# Molecular recognition of POP5 by a minibinder

The target was ribonuclease P/MRP protein subunit POP5 from Sordariomycetes.

Target sequence: MVRIKERYLLVNILYPGELGTKPGVPDLVVLNQPTTDALTPQALLRGIRAEVANMFGDYGAGAMEGGSLVVKYLSPATSTFILRINRAYYRLVWAALTFMSRVPVRNGKPCTFRVVHVSGTIRKAEEEAVRRARDLCFAVRDEHSGKVEDPLGNLFGATTKRPTRDVAMRDVSPDEGECSDAEMGDASDG

Starting binder: SERLRRRIDQDARVFGLPPEAREILLRMADIPNINPKLKAAFVFLVIQERNEEESDEEYLARLERFYERFAAGGEEFFLRYVFAQ

A model of the two together, with the target as the first chain:
């Protein structure tokens, strides 16, 4: 029997073009601001599939059919989502995300999609999302107090990690830097 | 193009790339006879994709190897790369 292998992409929606344009707002808050509630899983999938087809033609369009791409988690408040993808195609989707320059909704803002973690399980992706949310909260708090000299550099140095625990992915703090130690929602299927 | 150069500069800052990466990425952007969209996509992809615990020196060496392979293989190299396991 052939076992189907999957990959989970943890993706942040970032707004680097807005850095330096909002006086009094920390750069980390601007960069990681919430995305629009108009971004639904369906809109996200349509945008990604359209870009894959645009880049890779009929082969790309065919590769995205049959449940190959699923949104497992989407939080507009934290500008974060998790995709489940057939292992054979996850770089196709990654390439498409890098080329997408706007939130895929009507009048979507200019943005950058950053894949911040790739894992073989939903649990590792969820644990990484919680870890990154905590690190962002601490970085924003320290920037407000003047304790961190380069919060953007600190956050941007992150690489793909292998998380060790399943965590909840639902409750994330507001974008003004107050994050609780509240757990992200736990995915019941995985 | 100038849009690709601006995106490389923005992404290099935003993703904290070593300064030497910019030259290699610009050389990739200047490779002739490649579909401009696929070329840009490869450049954006390699900006984001760092191997776990990869040092700046290791990353720069990998970018040089990617440049050499992309210059030699063009679109076929890119397509094989995105479908590699």
């Amino acid at each position: 029997m052939v076992r189907i292998k999957e990959r989970y992409l943890l993706v942040n929606i970032l707004y680097p073009g807005e850095l330096g344009t909002k006086p009094g707002v920390p750069d980390l808050v601007v960069l990681n601001q919430p995305t629009t509630d108009a971004l639904t899983p369906q809109a996200l999938l349509r945008g990604i599939r359209a870009e894959v087809a645009n880049m890779f033609g009929d082969y790309g369009a065919g590769a995205m059919e049959g449940g190959s791409l699923v949104v497992k988690y989407l939080s507009p408040a934290t500008s974060t989502f998790i995709l489940r993808i057939n292992r054979a195609y996850y770089r196709l989707v990654w390439a498409a995300l890098t080329f997408m320059s706007r939130v895929p909704v009507r009048n979507g803002k200019p943005c950058t999609f950053r894949v911040v973690h790739v894992s073989g399980t939903i649990r590792k992706a969820e644990e990484e999302a919680v870890r990154r949310a905590r690190d962002l909260c601490f970085a924003v708090r320290d920037e407000h107090s003047g304790k961190v000299e380069d919060p953007l550099g600190n956050l941007f140095g992150a690489t793909t990690k292998r998380p060790t625990r399943d965590v909840a992915m639902r409750d994330v703090s507001p974008d003004e830097g107050e994050c609780s130690d509240a757990e992200m929602g736990d995915a019941s299927d995985g | 193009s100038e849009r690709l150069r601006r995106r490389i500069d923005q992404d290099a800052r935003v993703f904290g790339l070593p300064p030497e990466a910019r030259e290699i990425l610009l050389r990739m952007a200047d490779i002739p006879n490649i579909n401009p969209k696929l070329k840009a996509a490869f450049v954006f992809l390699v900006i984001q994709e760092r191997n776990e615990e990869e040092s700046d020196e290791e990353y720069l060496a990998r970018l040089e190897r990617f440049y050499e392979r992309f210059a030699a293989g063009g679109e076929e190299f890119f397509l094989r790369y995105v479908f590699a396991q």

However plausible they seem, the structures and binding effects described here were computed, not measured.

## The binder's loops

The first step, E53T+Q85I, changed two loop residues. Binder Glu53 had grazed target Thr159, while the terminal Gln85 had rested against target Arg87 and hydrogen-bonded to it. The variant was predicted to bind worse than the starting design, which remained the running best. Neither new residue held a steady contact, and the binder shifted. Isoleucine's side chain cannot hydrogen-bond, which may have mattered, though either swap could have been responsible.

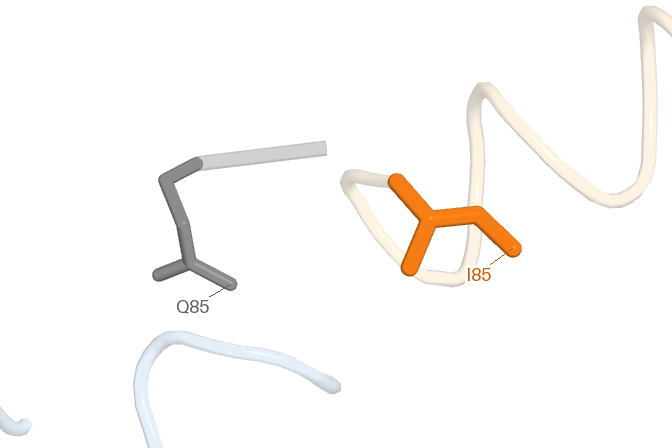
Q85I, with the old binder laid onto the new pose, the old side chain gray and the new one orange; target residues, blue elsewhere, are too distant to be drawn. These views use one predicted model apiece and draw its polar contacts as dashes; the text counts only contacts that most of the models share.

Next came E49F+A84T. Binder Glu49 had formed a salt bridge with target Arg91 and leaned on target Trp94, while binder Ala84 had only brushed that arginine. The calculation disfavored the pair. Phe49 still met the tryptophan, but Thr84 made only glancing contacts, the binder moved, and its Gln48 stopped packing against target Trp94. An aromatic ring was probably poor compensation for the lost charge pair.

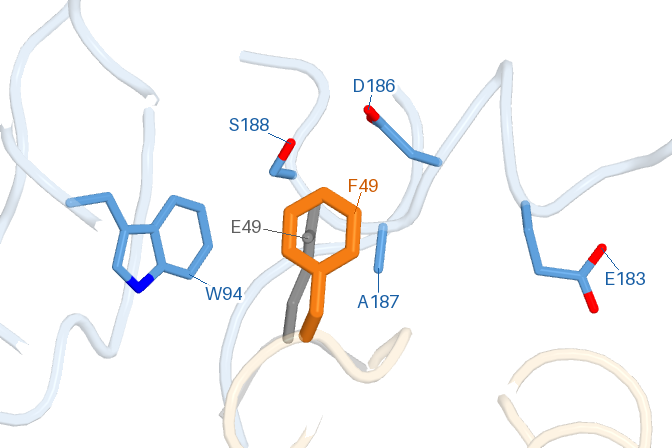
E49F, with the old binder laid onto the new pose, near target Trp94, Glu183 and Asp186.

## Helix 3 and its neighbours

A41R+L79E placed charges on two helices. Binder Ala41, in helix 3, had lightly touched target Met55, Thr98 and Phe99; binder Leu79, in helix 5, had lain against target Phe56. This design came out far behind in the prediction. No reliable bound arrangement emerged, so new contacts could not be read. Either swap could have forced a charge against a largely nonpolar surface.

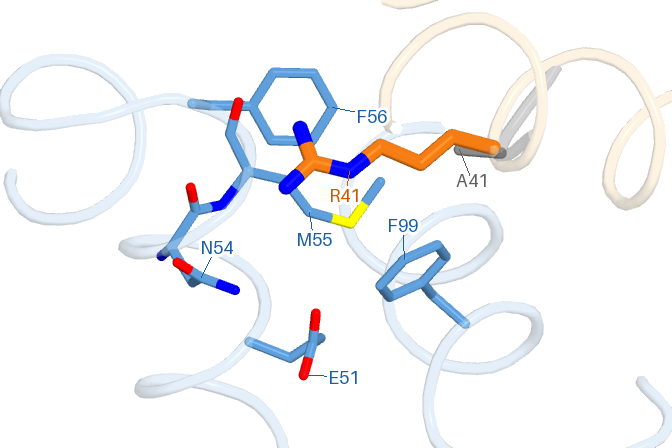
A41R, laid onto the earlier pose, among target Glu51, Asn54, Met55, Phe56 and Phe99.

In L38M+A41K, the same alanine changed along with binder Leu38, a helix 3 residue that had skimmed target Met55. The result was expected to be a much weaker binder and could not be placed with confidence. Since methionine resembles leucine in size and character, the long, charged lysine was the likelier cause.

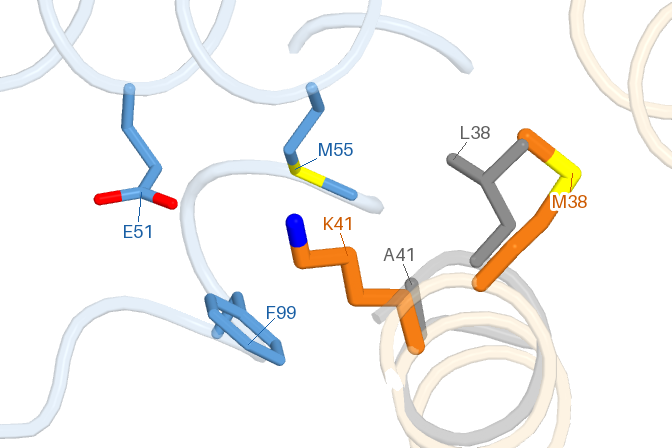
L38M+A41K, laid onto the earlier pose, beside target Glu51, Met55 and Phe99.

F44M+L45F moved an aromatic ring one position along helix 3. Binder Phe44 had covered target Thr98 and Phe99, and binder Leu45 had met target Trp94. The calculation strongly disfavored the change. Met44 kept only Phe99, whereas Phe45 reached target Arg91, Trp94 and Ala95. Binder Gln48 gained contact with target Thr98 but lost its packing against Arg114 and its hydrogen bond to the Val115 backbone. The redistributed bulk may have dislodged this glutamine, outweighing the added contacts.

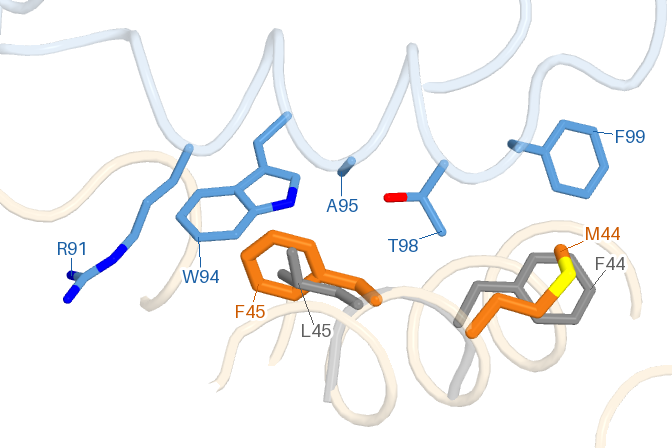
F44M+L45F against target Arg91, Trp94, Ala95, Thr98 and Phe99.

F15L+A41Q combined another replacement of the lightly engaged Ala41 with a swap in helix 1, where binder Phe15 had rested on target Arg114. Predicted binding was far worse, again without a dependable pose. Removing a ring from beside an arginine may have contributed. Still, three larger residues at position 41 had now accompanied the same result, suggesting too little room there, although none was tested alone.

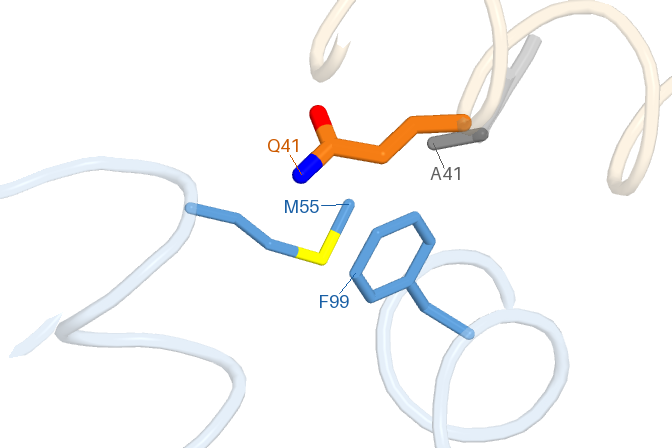
A41Q, laid onto the earlier pose, next to target Met55 and Phe99.

## The rim of the interface

R13Y+E49Q altered binder Arg13, which had grazed target Leu19 from helix 1, and Glu49, the salt-bridge partner of target Arg91. The variant came out behind the starting design in the prediction. In a shifted pose, Tyr13 met target Leu152 and binder Leu45 gained target Ala95. Gln49 stayed against target Trp94 but could not pair charges with the arginine. Both replacements of Glu49 thus pointed toward a role for its negative charge.

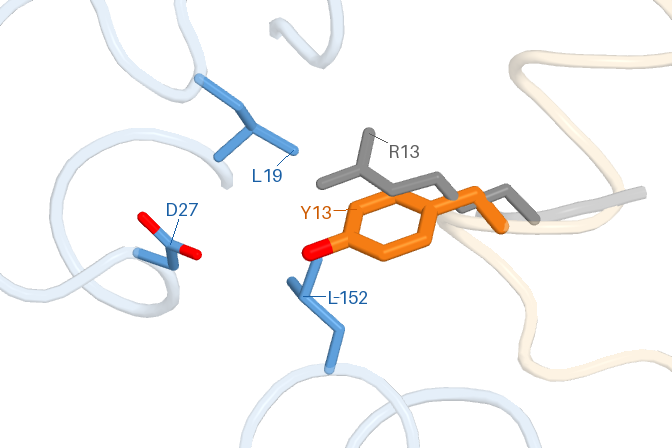
R13Y with target Leu19, Asp27 and Leu152.

E53T+A84W revisited two binder loop positions that had faintly touched target Thr159 and Arg91, respectively. It was expected to be a weaker binder. The pose moved, Thr53 found no lasting partner, and Trp84 merely brushed target Ala88 and Arg91. These sparse contacts did not explain the decline.

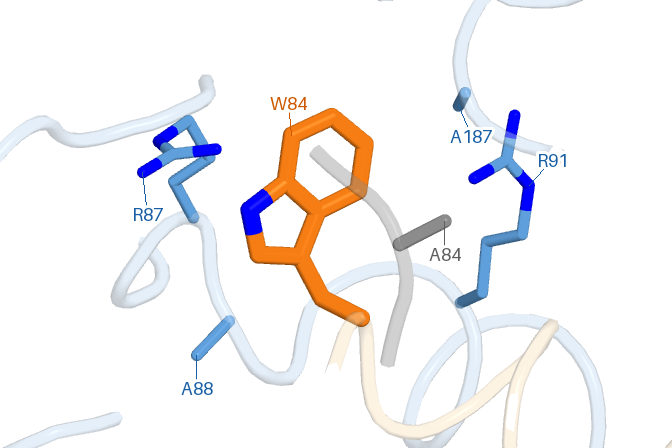
A84W, with the old binder laid onto the new pose, near target Arg87, Ala88 and Arg91.

## The surface around target Thr98

D11R+F44L involved helices 1 and 3. Binder Asp11 had lacked a steady target contact, while Phe44 had sat on target Thr98 and Phe99. The calculation favored this pair, and both swaps entered the running best.

Arg11 hydrogen-bonded to both the backbone and side chain of target Thr98 and lay against Thr112. Leu44 preserved the old packing and added a hydrogen bond from its own backbone to Thr98. As the binder resettled, its Arg7 bonded to the target Phe99 backbone, and its Leu38 and Leu45 gained target Met55 and Ala95, respectively. Arginine's reach and leucine's smaller bulk plausibly allowed a closer fit, but their contributions could not be separated.

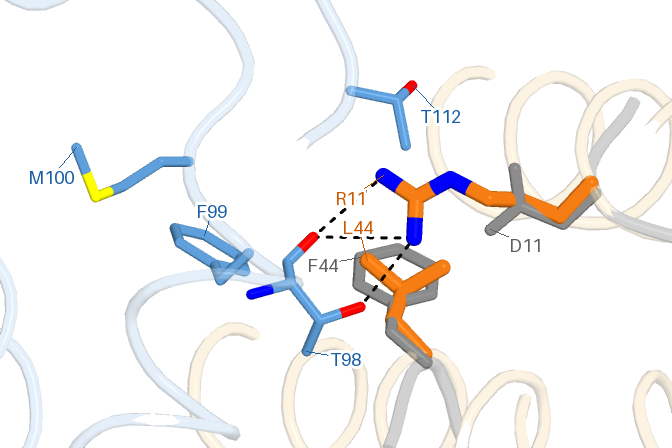
D11R+F44L beside target Thr98, Phe99, Met100 and Thr112.

L44E+L45I then replaced that new leucine, seated on target Thr98 and Phe99, and its neighbour, seated on target Trp94 and Ala95. The variant was predicted to bind much worse than the running best. It had no trustworthy pose. Burying a carboxylate was probably costly, and isoleucine, which branches near the backbone, may also have suited the helix less well.

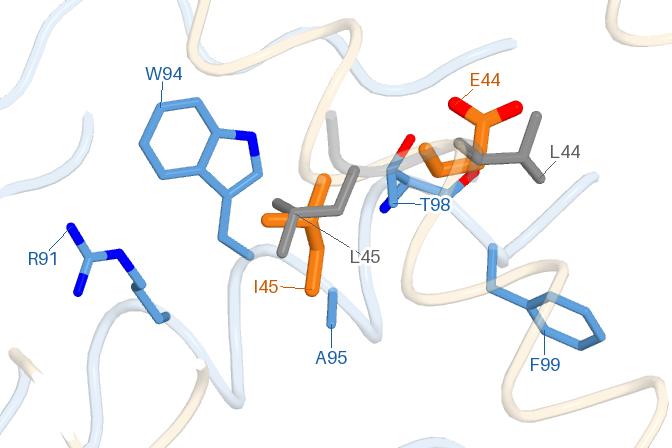
L44E+L45I, laid onto the earlier pose, with target Arg91, Trp94, Ala95, Thr98 and Phe99.

R11E+F78I reversed the charge of binder Arg11, the partner of target Thr98 and Thr112, and replaced helix 5's Phe78, which had touched target Phe56. In the prediction it fell far behind. Neither new side chain engaged the target steadily. Binder Val14 and Leu38 lost their packing and Leu44 its backbone hydrogen bond, although Tyr81 and Val82 gained contacts. Glutamate cannot donate arginine's hydrogen bonds, and isoleucine has less reach than phenylalanine, so both swaps may have hurt.

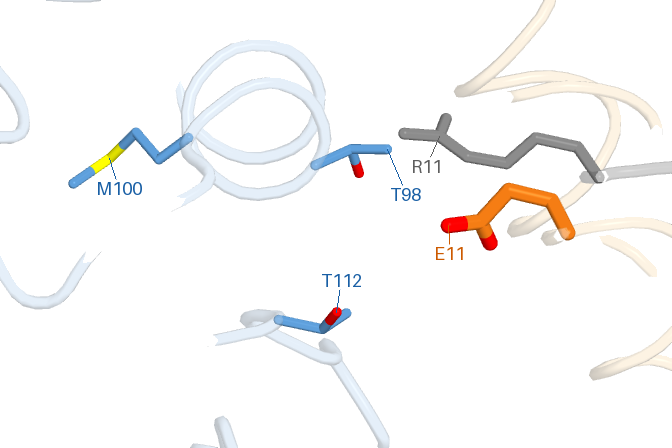
R11E near target Thr98, Met100 and Thr112.

## The flanks at target Arg91 and Pro16

Y81Q+Q85W changed the binder's C-terminal end. Tyr81, in helix 5, had lain along target Arg91, while Gln85 no longer held a steady contact in the running best. The calculation heavily disfavored the variant and left its placement uncertain. Loss of the ring against the arginine was one possible reason, and a bulky terminal tryptophan another.

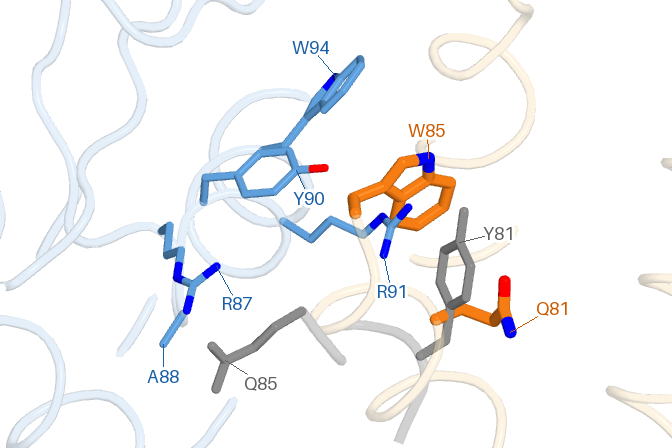
Y81Q+Q85W, laid onto the earlier pose, among target Arg87, Ala88, Tyr90, Arg91 and Trp94.

Q10E+V14I lay within helix 1, where binder Gln10 had contacted target Pro16 and binder Val14 had contacted target Leu31. This design was expected to be a stronger binder and became the running best. Glu10 retained the proline, while Ile14 spanned both target residues. Its extra carbon may have filled a small nonpolar gap; the contacts revealed no role for the new charge.

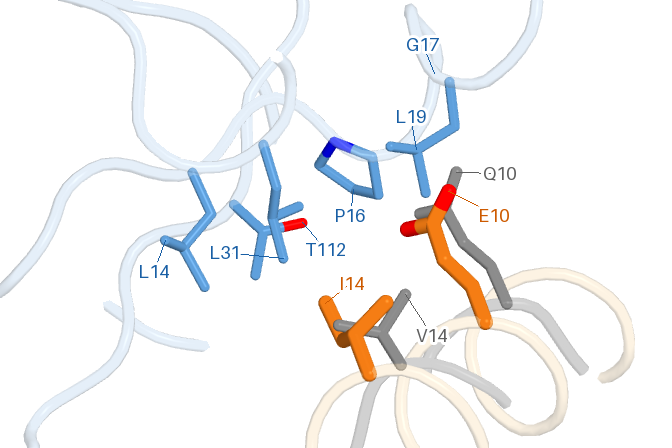
Q10E+V14I with target Leu14, Pro16, Gly17, Leu19, Leu31 and Thr112.

N51G+A84S changed two binder loop residues, neither then in steady contact with the target. The pair came out ahead in the prediction and was carried forward. Ser84 hydrogen-bonded to target Arg91, although binder Arg11 lost its contacts with the target Thr98 side chain and Thr112. A small hydroxyl group may have fitted where the larger threonine and tryptophan had made only glancing contacts. Gly51 had no steady partner but could have helped by relaxing its loop.

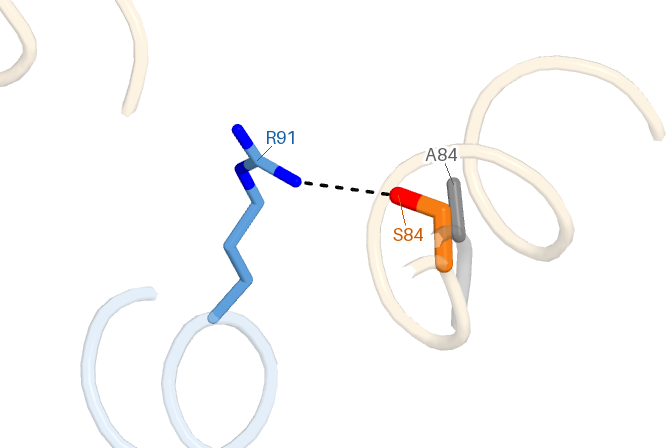
A84S beside target Arg91.

E53D+Q85N shortened two binder loop side chains. Glu53 had no lasting contact at this stage, and Gln85 only skimmed target Arg87 and Arg91. Predicted binding was essentially unchanged, so the running best was retained. Asp53 remained unengaged, while Asn85 settled against Arg87. Both swaps preserved the original chemistry, and one more peripheral contact apparently counted for little.

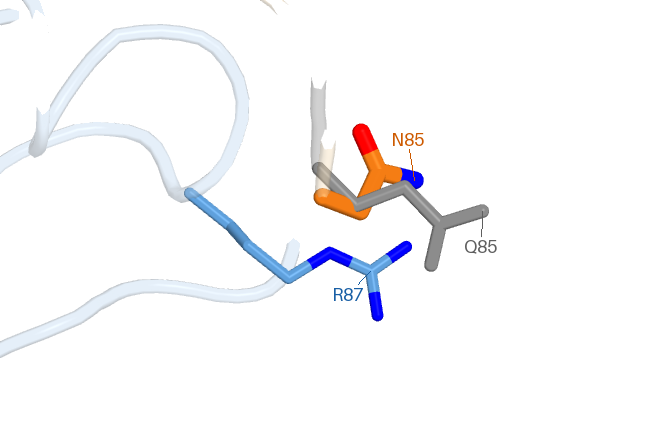
Q85N next to target Arg87.

## The whole interface

The best design carried Q10E+D11R+V14I+F44L+N51G+A84S. It was predicted to bind far better than the starting design, with a confidently modelled interface.

Final binder: SERLRRRIDERARIFGLPPEAREILLRMADIPNINPKLKAAFVLLVIQERGEEESDEEYLARLERFYERFAAGGEEFFLRYVFSQ

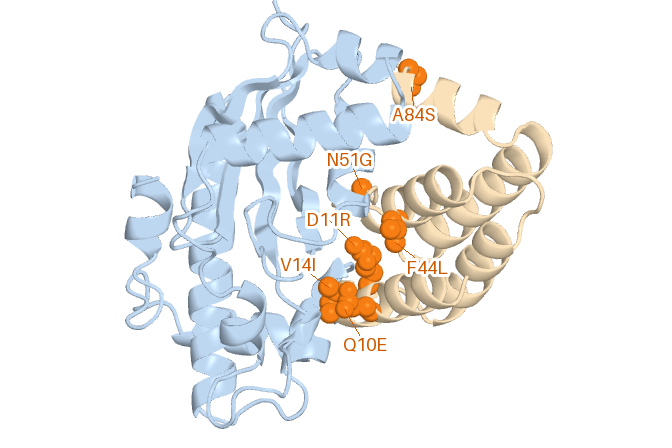
The final complex, with the target pale blue, the binder pale orange and side chains that differ from the start as orange spheres.

The predictions favored a compact, nonpolar face on binder helix 3, with Leu38, Ala41, Leu44 and Leu45 covering target Met55, Trp94, Ala95, Thr98 and Phe99. Polar groups bordered it: binder Lys37 met target Glu51 and Asn54, binder Gln48 bonded to the target backbone at Phe113 and Val115, and binder Glu49 paired with target Arg91. Lys37 and Gln48 were never swapped, so their importance was inferred from contacts.

On helix 1, the favored design offered arginines at 7 and 11 to the target backbone around Thr98, isoleucine at 14 to target Pro16, and a ring at 15 to target Arg114. On helix 5, hydrophobic residues at 78, 79, 82 and 83 covered the patch around target Phe56 and Tyr59, while binder Tyr81 and the small, polar Ser84 just beyond the helix engaged target Arg91.

With the caution that every swap came paired with another, the predictions argued against long side chains at binder position 41, negative charge at 11, 44 or 79, moving the ring from 44 to 45, neutralizing Glu49, and removing the rings at 15, 78 or 81.